Shaping a nanobody against a Vibrio methyltransferase

The target is an RlmF-related methyltransferase from Vibrio, possibly a single domain of it. The site is a largely hydrophobic stretch of beta strands, bordered by helices that carry aromatic, polar and charged side chains.

Target sequence: GGQKSELWCPGGEAAFIMKMARESQLFATQVLWFTTLISKKDNIDMVRSELGKLRAKQVEVVEMSQGQKVSRFLAWSFMDDEQRQEWIAL

Starting nanobody (VHH): EVQLVESGGGLVQPGGSLTLSCAASGFTFIIALMAWYRQAPGKKRELVAYILLSGRTEYMKSVKGRFTISRDNAKNSVYLQMNSLRAEDTAVYYCAARPAGEFSYYWGQGTLVTVSS

Backbone model:
């Protein structure tokens, strides 16, 4: 429901990402990949651990630079390659 | 105000090629999942291909080996190179984007591809 860009989460980036990870599990069979930005390096291990507990099958992290800051793009899926192919075939 | 503007559709003979383009604005393009979908008359909209920032791509089986999705982050654009076109590829092709942190796609207006003798 609602507009996603208007969500606010007390506790900053870590709380937002953890909430998104937990909510994404509800759509595990409907969404091929979930993605978010991580600006704080320390949050990477925390979120990867949570995604493991949620049984995400694949997690990808890509470093990128925008200006003087390094950010990380996080993507996760609750499907493996075969399951995503089955989803695509409908 | 997210905008996705497709171009490059047209009439082509079987075996021919087309390149579709999608110019994107209103979101941080580089961190968005970008995709092409298509819809033939009377059919469900179906995913053709997607591309992540990581370079990961996936294609529907009937187009794998014939179609290539790519992105140009400097131009905020995504492309679909379509080779060895078949009549079954006839459809309206839609650019779709899901910005990071969001669960739903934004959609373009579509560009028609007709493969016919």
């Amino acid at each position: 429901g609602g507009q996603k860009s208007e969500l606010w989460c007390p506790g900053g980036e870590a709380a937002f990402i953890m909430k998104m990870a937990r909510e994404s599990q509800l759509f595990a069979t409907q969404v091929l990949w979930f993605t978010t930005l991580i600006s704080k390096k320390d949050n990477i291990d925390m979120v990867r651990s949570e995604l493991g507990k949620l049984r995400a099958k694949q997690v990808e992290v890509v470093e990128m630079s925008q200006g003087q800051k390094v950010s990380r793009f996080l993507a996760w899926s609750f499907m493996d390659d075969e399951q995503r192919q089955e989803w695509i075939a409908l | 105000e997210v905008q996705l503007v497709e171009s490059g559709g047209g009439l082509v003979q079987p075996g021919g090629s087309l390149t579709l383009s999608c110019a994107a604005s209103g979101f941080t393009f580089i961190i968005a999942l970008m995709a092409w979908y298509r819809q033939a008359p009377g059919k469900k909209r179906e995913l053709v291909a997607y591309i992540l920032l990581s370079g990961r791509t996936e294609y529907m089986k009937s187009v794998k080996g014939r179609f290539t999705i790519s992105r140009d982050n400097a131009k905020n654009s995504v492309y679909l190179q379509m080779n060895s076109l078949r009549a079954e590829d006839t459809a309206v092709y839609y650019c779709a984007a899901r910005p990071a942190g969001e669960f739903s796609y934004y959609w373009g207006q579509g560009t028609l591809v007709t493969v016919s003798s």

All structures here are computed, and each mutation's effect is inferred from how a model rates the interface, not measured. Numbering runs sequentially along each chain, without an antibody scheme.

In the starting design, which is the first running best, the binder's CDR1 and CDR2 loops lie over the target's strands. In CDR3, F103 nestles among target M20, E23, S24, F27 and F34, while the binder's framework L47 rests on target W87 and I88.

What happens when L53W and G101F add aromatic bulk to the binder? L53 in CDR2 touches target V62, M64 and F73, and G101 in CDR3 shares a backbone-to-backbone hydrogen bond with target T35. The mutant is predicted to destabilize the complex greatly. W53 meets target W33, T35, V62, F73 and A75, while F101 reaches target Q3, T35, T36, L37 and F73. The binder shifts, and its Y50 and R56 no longer lean on target W33. The added bulk probably disturbs the fit, though neither mutation can be singled out.

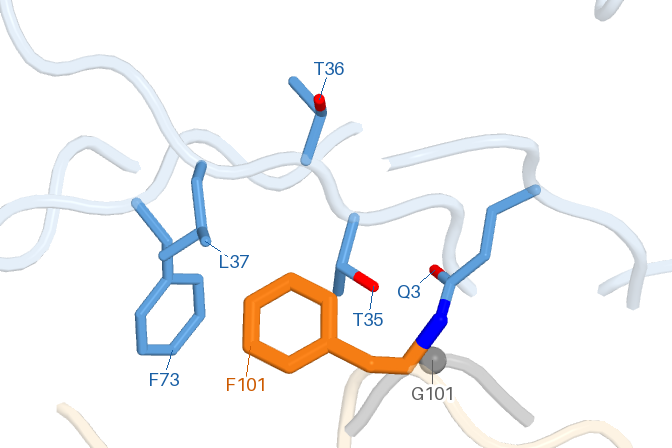
G101F near target Q3, T35, T36, L37 and F73, with the old binder laid onto the new pose, the old side chain gray, the new one orange and target residues blue. These views use one predicted model apiece and draw its polar contacts as dashes; some don't hold up in repeat predictions, and the text doesn't count them.

How do Y50W and Y59L fare in CDR2? Y50 lies against target L32 and W33 and hydrogen-bonds to W33 and R84, while the backbone of Y59 bonds to target Q85. This pair underperforms badly in silico. The binder cannot be placed reliably, so there are no new contacts to read. Losing the Y50 hydroxyl may matter, but neither mutation is tested alone.

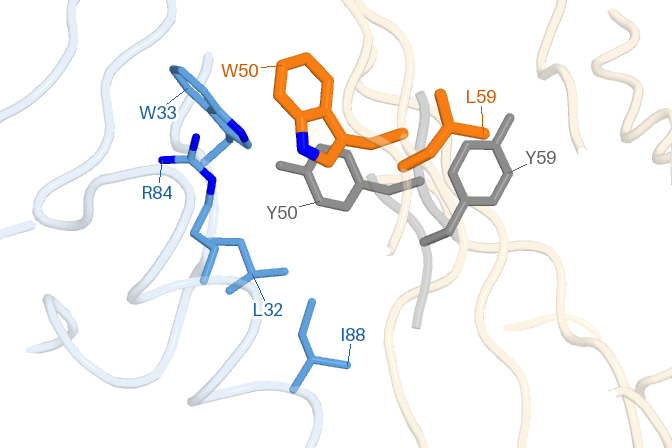
Y50W and Y59L with target L32, W33, R84 and I88.

What about L53M, which puts a flexible chain where leucine meets target V62, M64 and F73? Predicted binding is essentially unchanged, and the starting design stays. M53 touches target T35 and F73, suggesting that a similarly sized hydrophobic residue can trade some neighbors at little cost.

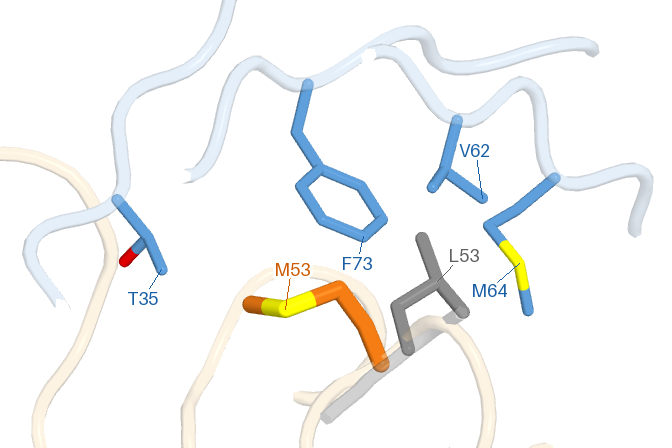
L53M with target T35, V62, M64 and F73.

What does A100V do in CDR3, where alanine sits against target T35 and T36? It is predicted to boost binding and becomes the running best. Valine contacts target T36, L37 and F73, and binder S54 now touches target F73 too. The extra methyl groups probably fill hydrophobic space that alanine cannot reach.

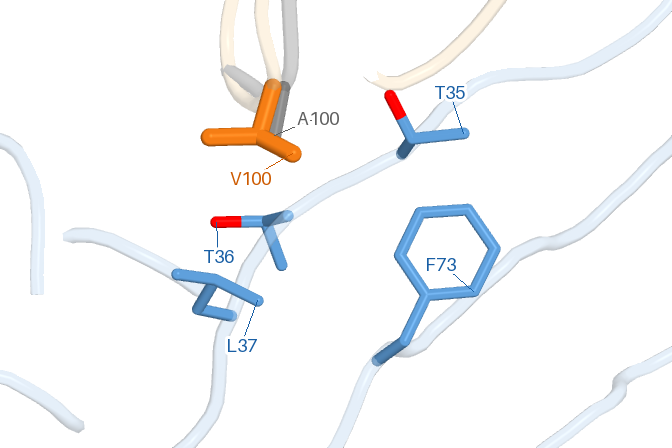
A100V with target T35, T36, L37 and F73.

How does the binder take L33E, at a CDR1 position with no consistent target contact? Predicted binding diminishes sharply, and the model finds no dependable arrangement for the complex. Direct contacts do not explain this, so the effect may come from within the nanobody.

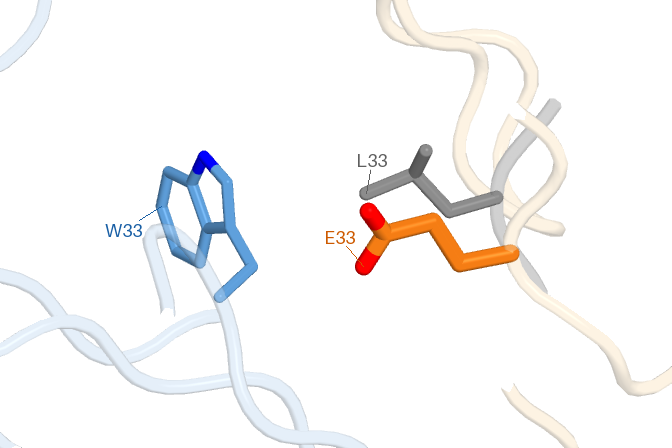
Binder mutation L33E with target W33.

And if L33E comes with F29S, replacing a CDR1 phenylalanine that touches target K4? This mutant outperforms the running best in silico, and both mutations are carried forward. Neither new residue keeps a steady hold on the target. Since L33E alone fares so poorly, F29S evidently changes how the glutamate is tolerated, perhaps by letting the loop settle differently. Its effect without L33E is unknown.

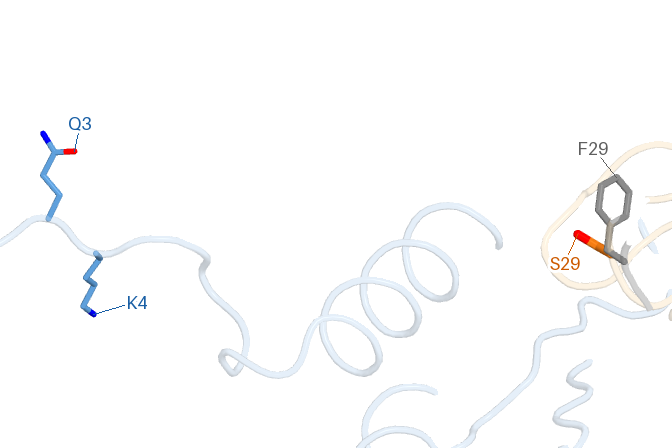
F29S with target Q3 and K4.

What follows from R56Y in CDR2? The arginine lies along target W33 and E60, forms salt bridges with E60 and D81, and sits near the like charge of target R84. The mutation is predicted to diminish binding. Tyrosine still touches target W33 and E60 and hydrogen-bonds to D81 and R84, but this apparently cannot replace a positive charge beside an acidic patch. Binder L52 also loses target F73, and binder F103 loses target M20 and E23.

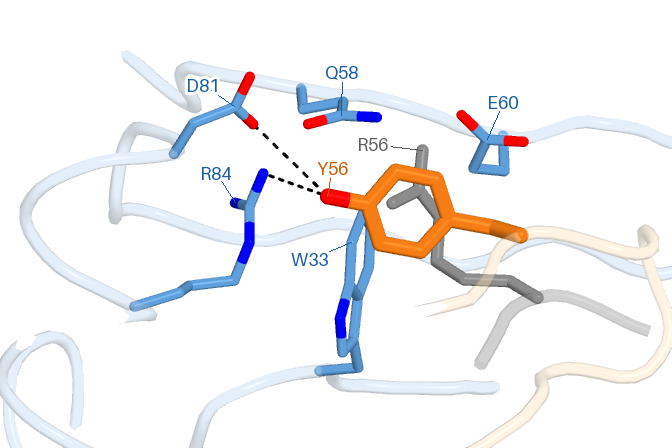
R56Y with target W33, Q58, E60, D81 and R84.

Does it matter if L52I moves a methyl branch in CDR2, where leucine touches target W33 and F73? The mutant underperforms in silico by a wide margin. I52 keeps target W33 but loses F73, as do binder A32 and S54, although binder I30 gains it. Branching nearer the backbone seems to suit the space around this ring poorly.

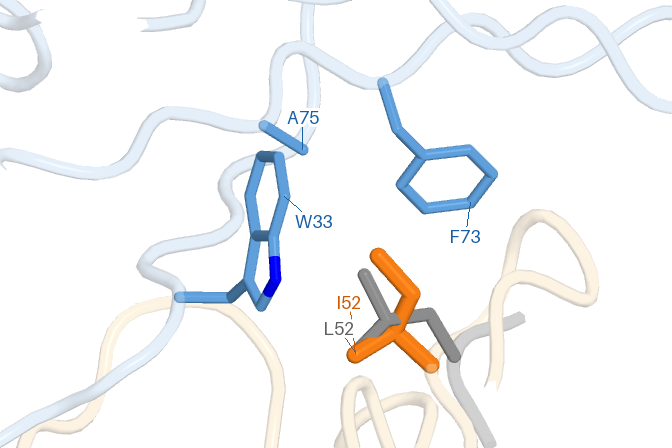
L52I with target W33, F73 and A75.

What if A32I in CDR1 and S54Y in CDR2 enlarge two small residues? A32 touches target T35 and F73, and S54 touches target V62 and F73. Together the mutations are predicted to destabilize the complex strongly. I32 keeps alanine's partners, Y54 exchanges target F73 for M64, and binder L52 again parts from target F73. Crowding is a plausible cause, from either mutation or both.

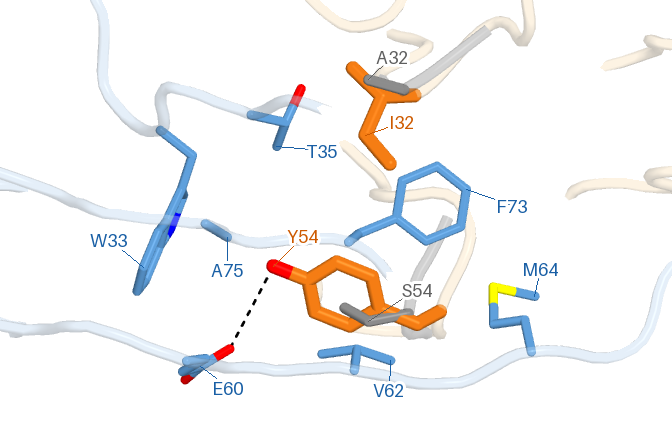
S54Y and A32I with target W33, T35, E60, V62, M64, F73 and A75.

How does S54T fare, adding one methyl group to the serine beside target V62 and F73? It underperforms the running best in silico. Threonine keeps both neighbors and adds a hydrogen bond to target E60, yet the contact between binder L52 and target F73 disappears. The new bond may not repay the disturbed packing.

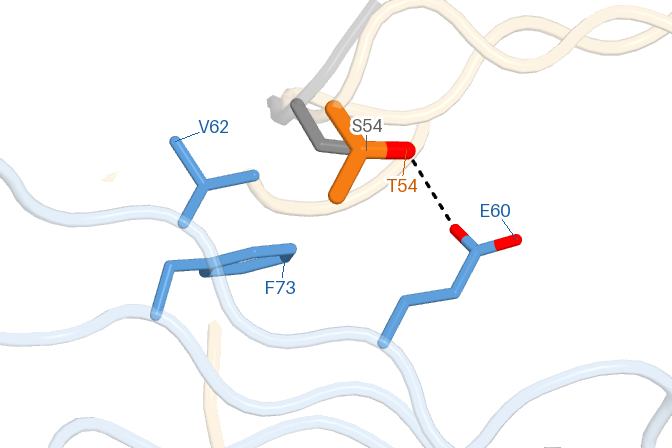
S54T with target E60, V62 and F73.

What do E58D and Y59R change at the end of CDR2? E58 touches target Q85 and I88, and both binder residues hydrogen-bond to Q85. The predicted stability of the complex stays about level, so neither mutation is kept. Both bonds survive, and D58 still touches target I88. Position 59 bonds through its backbone, which may explain why it accepts such a different side chain.

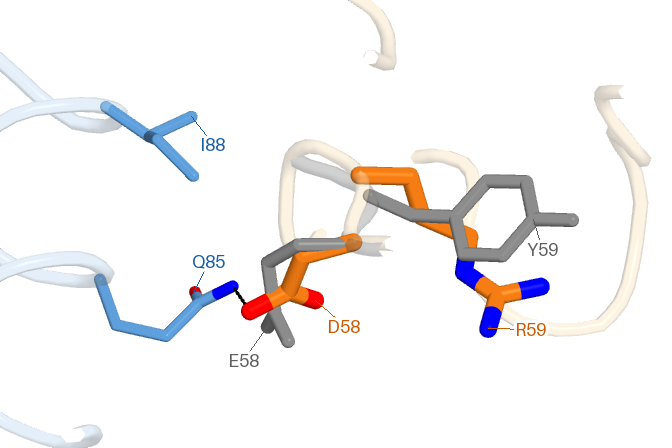
E58D and Y59R with target Q85 and I88.

What happens when R56I and R98Q remove two positive charges? R56 pairs with target E60 and D81, while R98 in CDR3 hydrogen-bonds to the backbone of target W33. Binding is predicted to diminish greatly. Q98 preserves that bond, and I56 rests on target W33 and E60 without salt bridges. The lost charge probably contributes, though this mutant cannot separate the two positions.

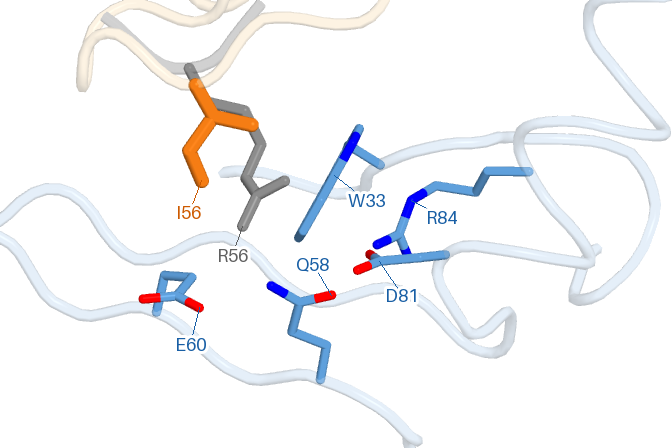
R56I with target W33, Q58, E60, D81 and R84.

What if those same arginines become polar residues, through R56S and R98Q? This mutant also falls far short of the running best in silico. S56 hydrogen-bonds to target E60 but leaves W33, Q98 keeps its bond, and binder V100 loses target L37 and F73. A neutral hydrogen bond appears to be a poor substitute for arginine's reach and charge.

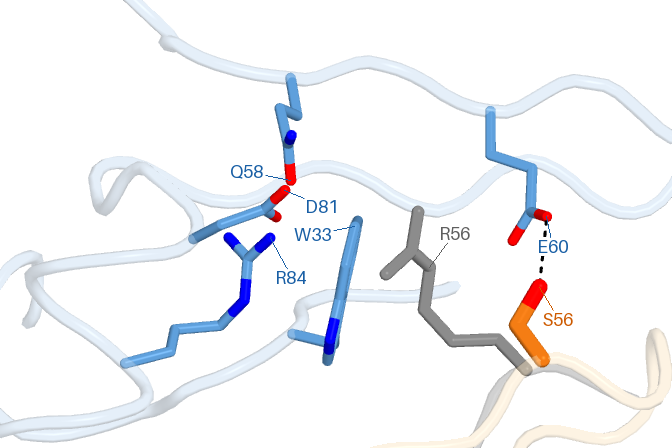
R56S with target W33, Q58, E60, D81 and R84.

What does R98Q do alone, at the residue bonded to the backbone of target W33? It is predicted to destabilize the complex, though less than either double mutant, which suggests that replacing R56 carries its own cost. Glutamine makes the same bond, so the contacts leave this decline unexplained.

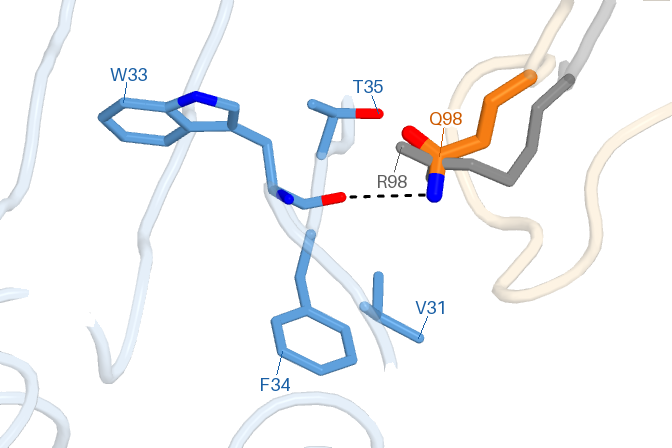
R98Q with target V31, W33, F34 and T35.

How does L53H fare, with that leucine now touching target M64 and F73? A steep loss of binding is predicted, and the binder's position becomes uncertain. Given that methionine is tolerated in the starting design, a rigid, polar ring probably suits this oily patch poorly.

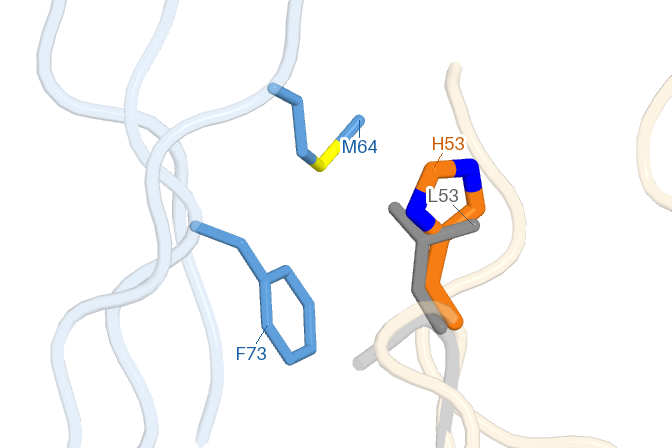
L53H with target M64 and F73, the mutant laid onto the earlier design's pose.

What comes of A32G, which removes the CDR1 methyl group lying against target T35 and F73? It is predicted to stabilize the complex and becomes the running best. Glycine only grazes those residues, and binder V100 gains contact with target T35. Meanwhile, binder R56 loses its salt bridge to target D81, and binder R98 its bond to target W33. Extra room or flexibility may help the loops settle, but the contacts do not clearly explain the gain.

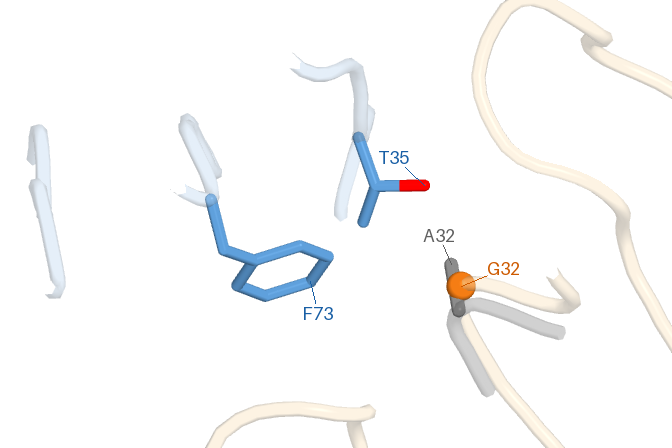
A32G with target T35 and F73.

The best design overall carries F29S, A32G, L33E and A100V. It far outperforms the start in silico, and its interface is predicted with confidence.

Final sequence: EVQLVESGGGLVQPGGSLTLSCAASGFTSIIGEMAWYRQAPGKKRELVAYILLSGRTEYMKSVKGRFTISRDNAKNSVYLQMNSLRAEDTAVYYCAARPVGEFSYYWGQGTLVTVSS

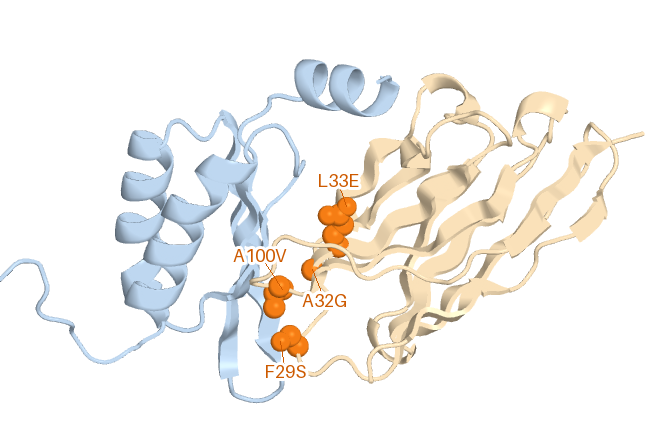
The whole final complex, with the target pale blue, the binder pale orange and the side chains that differ from the start as orange spheres.

The predictions favor closely fitted, medium-sized hydrophobic side chains over the target's strands. These are binder L52 against target W33 and F73, leucine or methionine at binder position 53 beside target F73, and binder V100 against target T35, T36 and L37. Nearby binder residues do best small, with glycine at 32 and serine at 54. Arginine is favored at binder position 56, where it pairs with target E60, and over glutamine at 98 for less clear reasons.

The favored design also keeps Y50 on target L32 and W33, the G101 backbone bond to target T35, and bonds from the more tolerant positions 58 and 59 to target Q85. Binder F103 and L47 cover the flanking helices, though no alternatives are tested there. The predictions argue against rings at binder position 53, beta branching at 52 or 54, added bulk around target F73, a neutral residue at 56, and L33E without F29S.